# Tuning a minibinder against an EVE domain-containing protein

The starting design is a helical minibinder of 89 residues. It rests its second and fourth helices, and the loop after the fourth, against a surface made mostly of loops on an EVE domain-containing protein from Micromonosporaceae.

Starting design: HNKYHDFIKYVFQNLSDEDIFALIIRLIQIGDPESVELAREILRNMDPIMREYQLDAIRDVLEDGDPNYPEILEALRRYSPELHDLITQ

Target, possibly one domain of the full protein: MTSFILTWDGSDTGYFRTNYENDIAATAAGRRVRGRWSFGSRRSGTAAGDRVYLLRQNNRRGIIASGTLADGTIFPAPHWAGDPLKVTYYADILWDRVLPVADRLPFEELLTGAPGHNWRHIFASGQRLRPPADDQLADLWAFHTGEPGKSEGHD

The predicted pose of the binder on its target:
């Protein structure tokens, strides 16, 4: 099993608000939600069941979501910004947890708890998370999502 | 060889680290002599600390993530032994 970091630039168009809100609710209820996300320039080296984490960049940085590759296929498509001269590569993701931005695993915790990865220099979606950082992040994430969340608890 | 000097200066002044990464990968994938030379020159003129971070990510995407990696290596070996050595390090 290989782990990858996917990136969201923090924009309102990078993750449509209605889908995001629905995905939060569905995954909090224990359902998996199919989505699609860019792997940047990575064209292969992925398999069904490989782990992914979604890192929000630029503002309120941190890990927002976790999931697995649905079938591991990476396919080309027009760049998400609509530039017809750019091609990027996508994969189908089964999200198992999506958090509100306020409940993210904060970037600062990645720096201290998963120091095996260079969090300060993420150049593209689809970078591999190598040992020992893959296990470090998995432990951080399990602890973070296994605790009653500020928004997950009873209203 | 300074024919790219102004372009490389433009690149570092105007492109994000992400755009620079994508540009380098694309140049290596094209694999003709001029593209390989330009990729080498961008990396050569990059801050040495940032260059190592970029190379680590480039190796990841190419070696484990590009089905044409053998052809890429052949082109690098032919047109820029220096860049070939950096990528395979």
């Amino acid at each position: 099993m290989t782990s990858f970091i996917l990136t969201w630039d923090g924009s309102d168009t990078g993750y449509f608000r209605t889908n995001y809100e629905n995905d939060i609710a569905a995954t909090a209820a224990g359902r998996r939600v199919r989505g699609r996300w860019s792997f940047g320039s990575r064209r292969s080296g992925t398999a069904a069941g490989d782990r992914v984490y979604l890192l929000r960049q630029n503002n309120r940085r941190g890990i927002i979501a976790s999931g697995t590759l649905a079938d591991g296929t990476i396919f080309p498509a027009p760049h998400w910004a609509g530039d017809p001269l750019k091609v990027t590569y996508y994969a189908d993701i089964l999200w198992d947890r999506v958090l509100p931005v306020a409940d993210r695993l904060p970037f600062e915790e990645l720096l201290t708890g998963a120091p095996g990865h260079n969090w300060r220099h993420i150049f593209a979606s689809g970078q591999r998370l190598r040992p020992p950082a893959d296990d470090q992040l998995a432990d951080l994430w399990a602890f973070h999502t296994g605790e009653p969340g500020k928004s997950e608890g009873h209203d | 060889h300074n024919k790219y000097h102004d372009f490389i200066k433009y690149v570092f002044q105007n492109l994000s680290d992400e755009d620079i990464f994508a540009l380098i990968i694309r140049l290596i994938q094209i694999g003709d002599p001029e593209s390989v030379e330009l990729a080498r020159e961008i990396l050569r003129n990059m801050d040495p600390i940032m260059r190592e971070y970029q190379l680590d990510a480039i190796r990841d995407v190419l070696e484990d993530g590009d089905p044409n990696y053998p052809e890429i290596l052949e082109a690098l070996r032919r047109y820029s032994p220096e860049l070939h050595d950096l990528i395979t390090q």

Binder residues D17, E18 and F21 on helix 2, with M50, Y53, Q54 and A57 on helix 4, surround target F123. Nearby, the binder's D60, D64 and D66 form salt bridges with target R42, R128 and R43, respectively. All structures and binding effects here come from computation, not experiment.

Each mutant is compared with the baseline, the best design so far.

## The loop and its neighbouring helices

What happens when the binder's loop takes the replacement G65H?

Result: Predicted binding is reduced. Glycine makes backbone-to-backbone hydrogen bonds with target R43 and S44. Histidine loses these, though it keeps another hydrogen bond to S44 and touches target G45. The salt bridge to target R128 also passes from binder D64 to E63. Glycine may allow a loop shape that other residues adopt less easily.

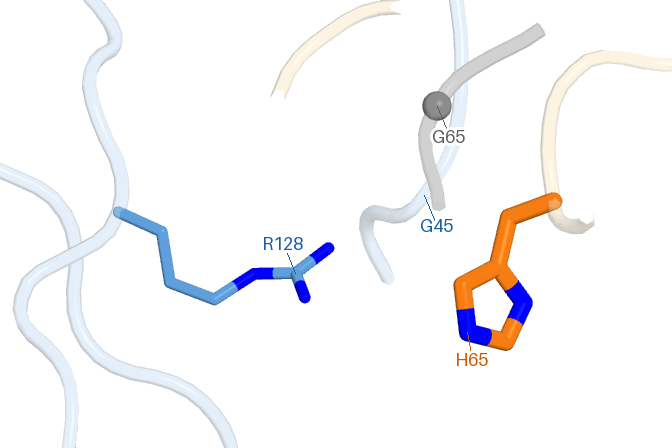
G65H near target G45 and R128, with the old binder laid onto the new pose, the old residue gray, the new one orange and target residues blue. Dashes in these pictures mark polar contacts in a single prediction; the text goes by what most predictions agree on, which may be fewer bonds.

How do A22I and I25L on helix 2 fare alongside Y53E on helix 4?

Result: This mutant scores below the baseline. Binder I22 loses a marginal contact with target S41, which L25 still only grazes. E53 retains the tyrosine's contacts with target N118, H121 and F123 and adds hydrogen bonds to the first two, so the contacts do not explain the decline.

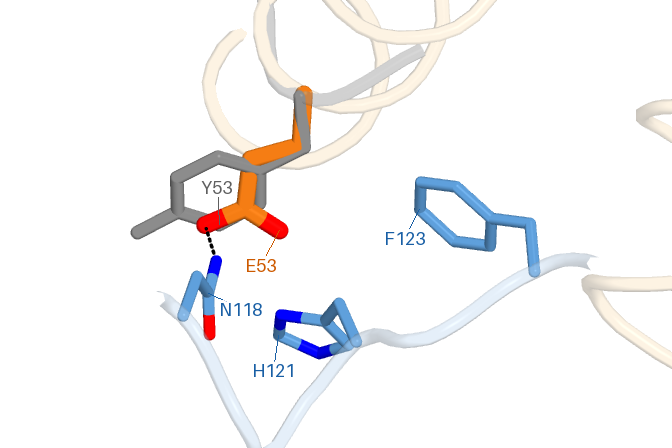
Y53E beside target N118, H121 and F123.

What about D19N on helix 2, with Q54N and D56A on helix 4?

Result: The combination is predicted to destabilize the complex. Binder N54 still lies against target F123, position 56 has no lasting contact in either form, and position 19 stops brushing target K86. Binder R26 comes close to target R43, a possible repulsion, although that arginine also gains contacts with binder Q29 and P67.

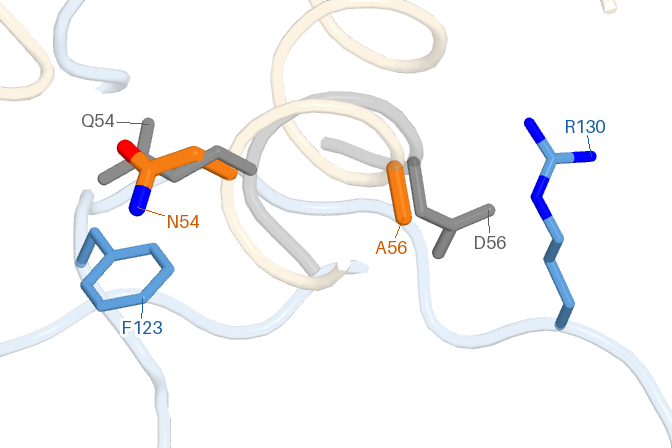
Q54N and D56A, with target F123 and R130.

## Helix 2 and the loop

What does F21A do on helix 2?

Result: Predicted affinity is far lower. The binder's phenylalanine lies against target F123 and A124, and with alanine the binder cannot be placed reliably. A methyl group probably leaves too much of the ring's space empty.

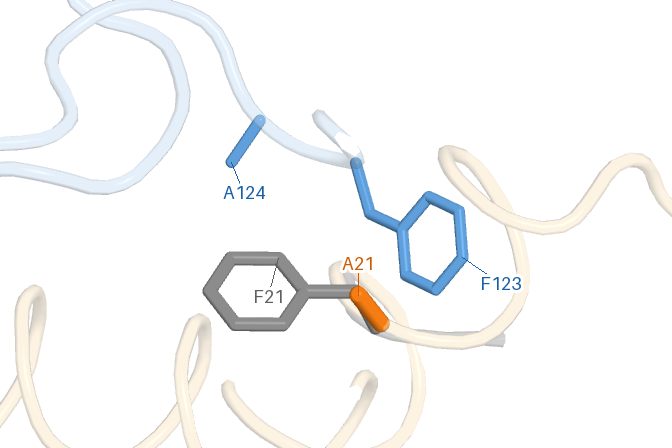
F21A next to target F123 and A124.

How does the design respond to D19E on helix 2, plus G65K and P67K in the loop?

Result: The set is predicted to be severely damaging, and no dependable binding arrangement emerges. In the baseline, binder D19 and P67 only skim the target, while G65 bonds to its backbone. Two lysines near target R42 and R43 could cause repulsion, and losing glycine could distort the loop, but these effects cannot be separated.

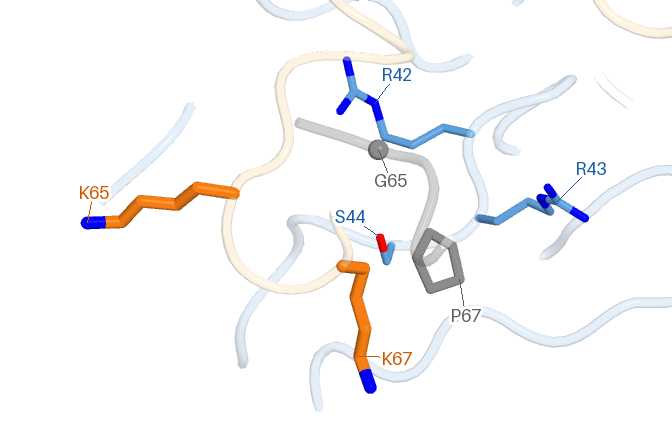
G65K and P67K laid onto the earlier design's pose, near target R42, R43 and S44.

What if helix 2 carries F21R?

Result: Predicted binding is sharply reduced. The model no longer settles on a trustworthy complex. Arginine is large, so bulk alone apparently cannot stand in for an uncharged ring against target F123 and A124.

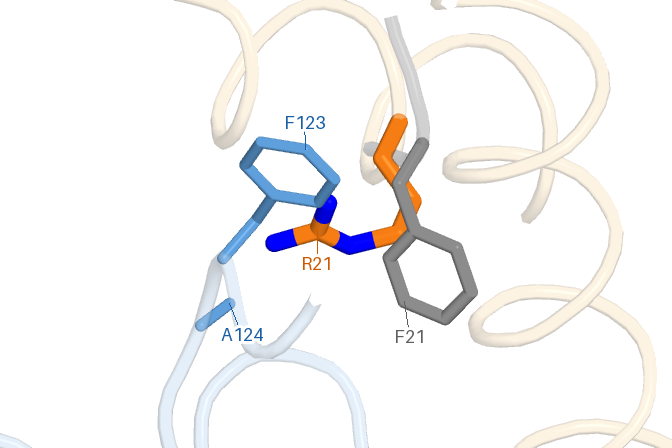
F21R with target F123 and A124.

And how does F21K compare with the baseline?

Result: It scores far below, again with the binder's placement uncertain. Lysine is flexible and charged. Together, the alanine, arginine and lysine mutants suggest that target F123 and A124 need a partner that is both large and nonpolar.

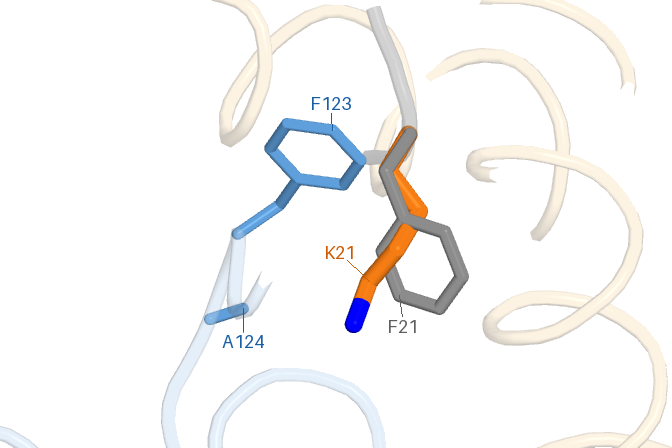
F21K alongside target F123 and A124.

What follows from D17E and D19M on helix 2, with D66S in the loop?

Result: Predicted affinity is lower. Binder E17 stays against target F123, while M19 finds no stable partner. S66 gives up the salt bridge to target R43, which instead meets binder P67 and N68. A short serine may offer too little here, though no replacement is tested alone.

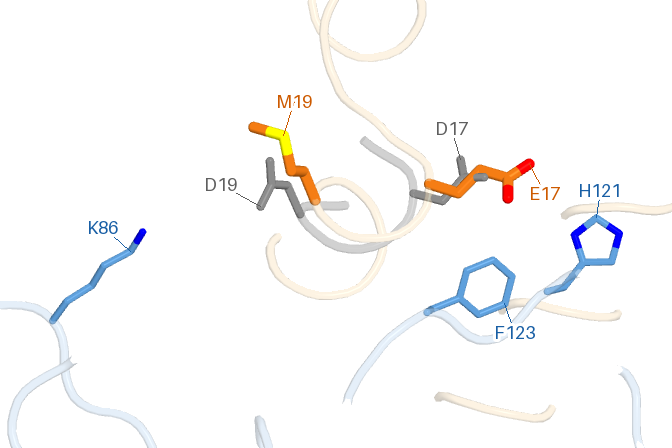
D17E and D19M, with target K86, H121 and F123.

What does lengthening that loop residue through D66E do?

Result: Predicted binding is essentially unchanged, and the starting design remains the baseline. Glutamate preserves the negative charge and the salt bridge to target R43, although binder G65 loses its backbone hydrogen bond to that residue.

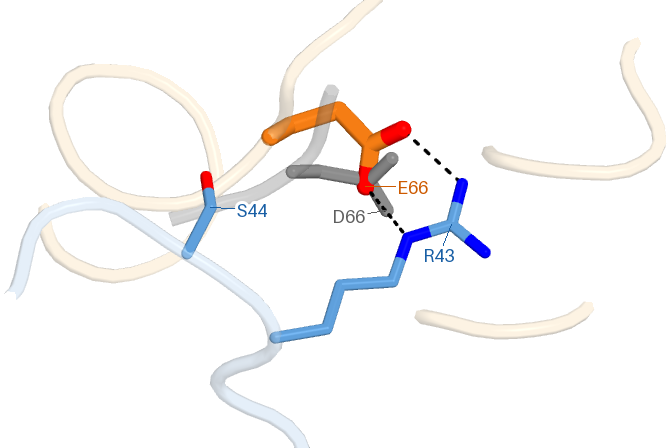
D66E near target R43 and S44.

## Helix 4 and its surroundings

How does I25T on helix 2 work with Y53F and A57I on helix 4?

Result: This mutant is predicted to destabilize the complex greatly. Binder T25 settles against target S41, F53 keeps the tyrosine's partners, and I57 reaches target Q127 as well as F123. However, binder D60 loses its hydrogen bond to the backbone of target R128. The bulkier isoleucine might shift helix 4, but that is only an inference.

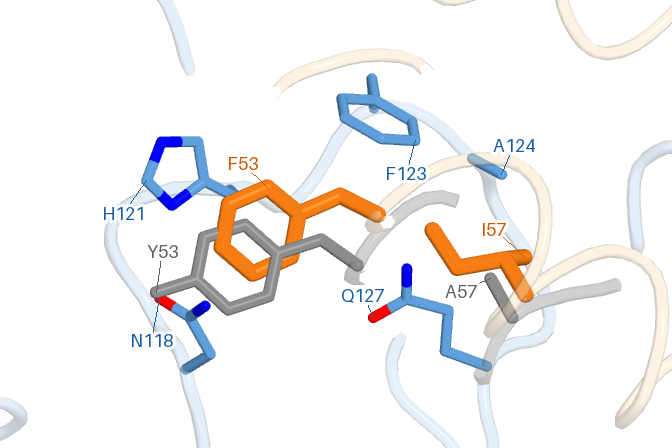
Y53F and A57I among target N118, H121, F123, A124 and Q127.

What comes of D17E and E18Q on helix 2, with D60N on helix 4?

Result: Predicted binding is improved, and all three replacements enter the baseline. Binder positions 17 and 18 still touch target F123. N60 trades the salt bridge with target R42 for hydrogen bonds, keeps its bond to the backbone of target R128, and nestles against Q127 and R128. New salt bridges join binder E63 to target R130 and binder D64 to target R42, while binder P67 meets target R43.

An amide can both donate and accept hydrogen bonds, which may suit this spot while nearby acids balance the arginines. Still, the gain belongs to the set as a whole.

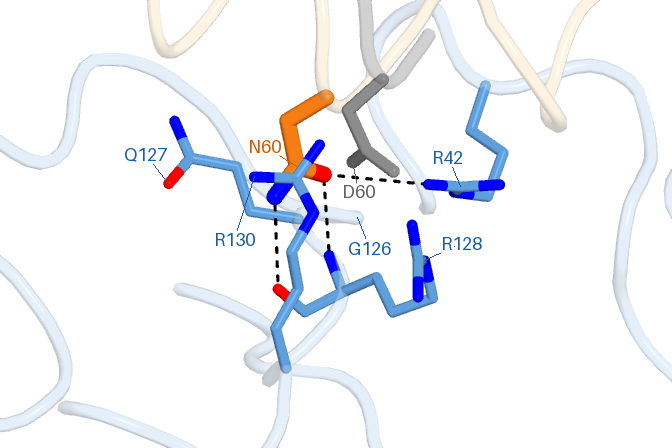
D60N among target R42, G126, Q127, R128 and R130.

On this baseline, what is the effect of Q18E and Q29S on helix 2, with G65P in the loop?

Result: Predicted affinity is much lower. Binder E18 touches target A124 as well as F123, and S29 hydrogen-bonds to target R43. But P65 loses the backbone bonds to target R43 and S44, binder M50 and Y53 leave target F123, and binder V61 leaves target S41. Proline restricts the backbone and lacks an amide hydrogen, making it a plausible cause, consistent with G65H.

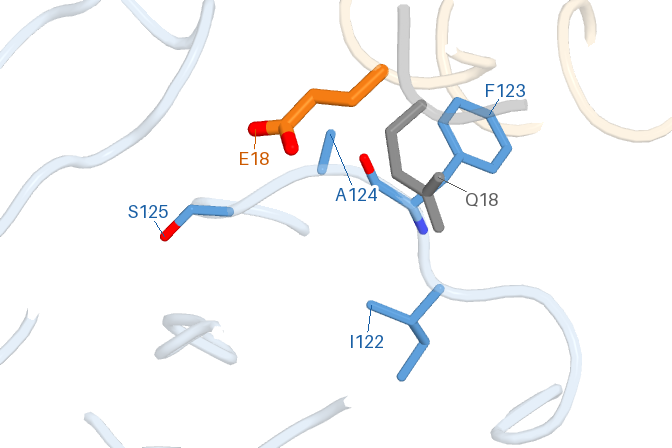
Q18E beside target I122, F123, A124 and S125.

How do Q54S and E63D on helix 4 fare with D64E in the loop?

Result: They are predicted to be highly damaging together. The shorter S54 hardly reaches target F123, and binder A57 loses that contact too. D63 drops the salt bridge to target R130, while E64 holds target R128 but releases R42. Both acidic replacements preserve charge, so side-chain reach may matter.

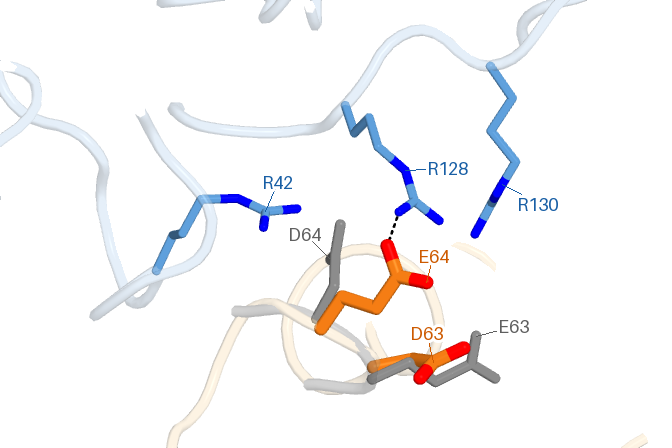
D64E and E63D, with target R42, R128 and R130.

## The arginine-rich patch

What happens with D66Q alone in the loop?

Result: It is predicted to stabilize the complex and joins the baseline. The salt bridge to target R43 gives way to a hydrogen bond with the backbone of target S41, and Q66's own backbone bonds to target S44. Glutamine seems to combine the reach that serine lacks with a hydrogen-bond donor that glutamate's side chain lacks.

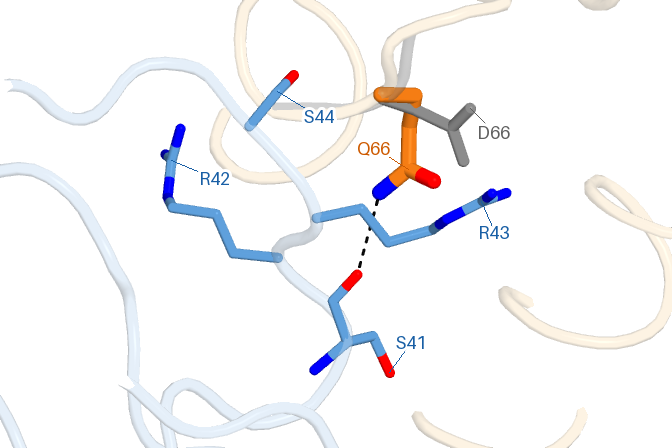
D66Q beside target S41, R42, R43 and S44.

What does N60Y do on helix 4?

Result: The mutant scores far below the baseline. Tyrosine rests against target R130, abandoning asparagine's hydrogen bonds to target R42 and R128 and its packing with Q127 and R128. The ring is probably too large for that polar niche.

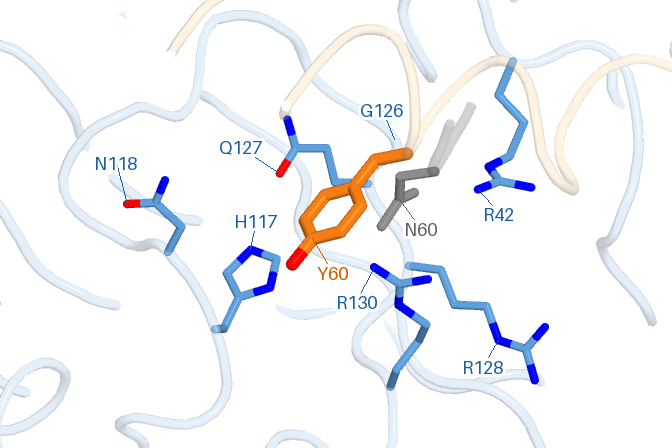
N60Y with target R42, Q127, R128, R130 and nearby residues.

## The whole interface

The best design carries D17E, E18Q, D60N and D66Q. Its predicted affinity is far higher than the starting design's, and its interface is modelled with confidence.

Best design: HNKYHDFIKYVFQNLSEQDIFALIIRLIQIGDPESVELAREILRNMDPIMREYQLDAIRNVLEDGQPNYPEILEALRRYSPELHDLITQ

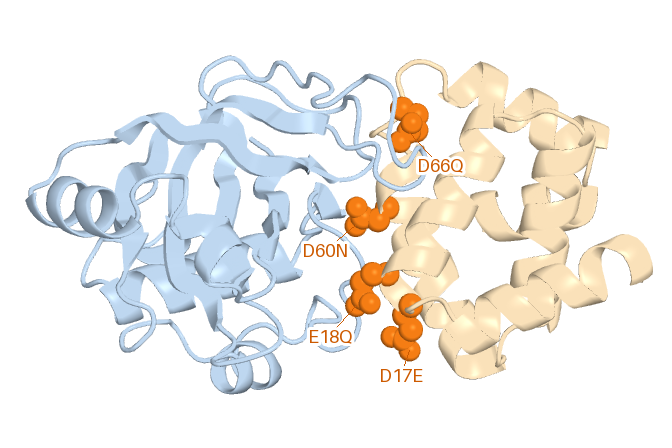
The whole final complex, with the target pale blue, the binder pale orange and side chains that differ from the start as orange spheres.

The predictions favor a binder that encloses target F123. A large nonpolar ring at binder position 21 is central, supported by E17, Q18, M50, Y53, Q54 and a small A57. At the target's arginine-rich patch, they favor a mixture of amides and acids: binder N60 and Q66 hydrogen-bond to the target's backbone, E63 pairs with target R130, and D64 pairs with target R42 and R128. Binder G65 supplies backbone bonds to target R43 and S44. Of the retained replacements, only D66Q shows its predicted benefit in isolation.

The predictions argue against small or positively charged residues at binder position 21, a bulky ring at 60, and replacing glycine at 65. Less directly, the combined mutants caution against shortening positions 54 and 63, enlarging 57, or putting lysines in the loop that faces the target's arginines.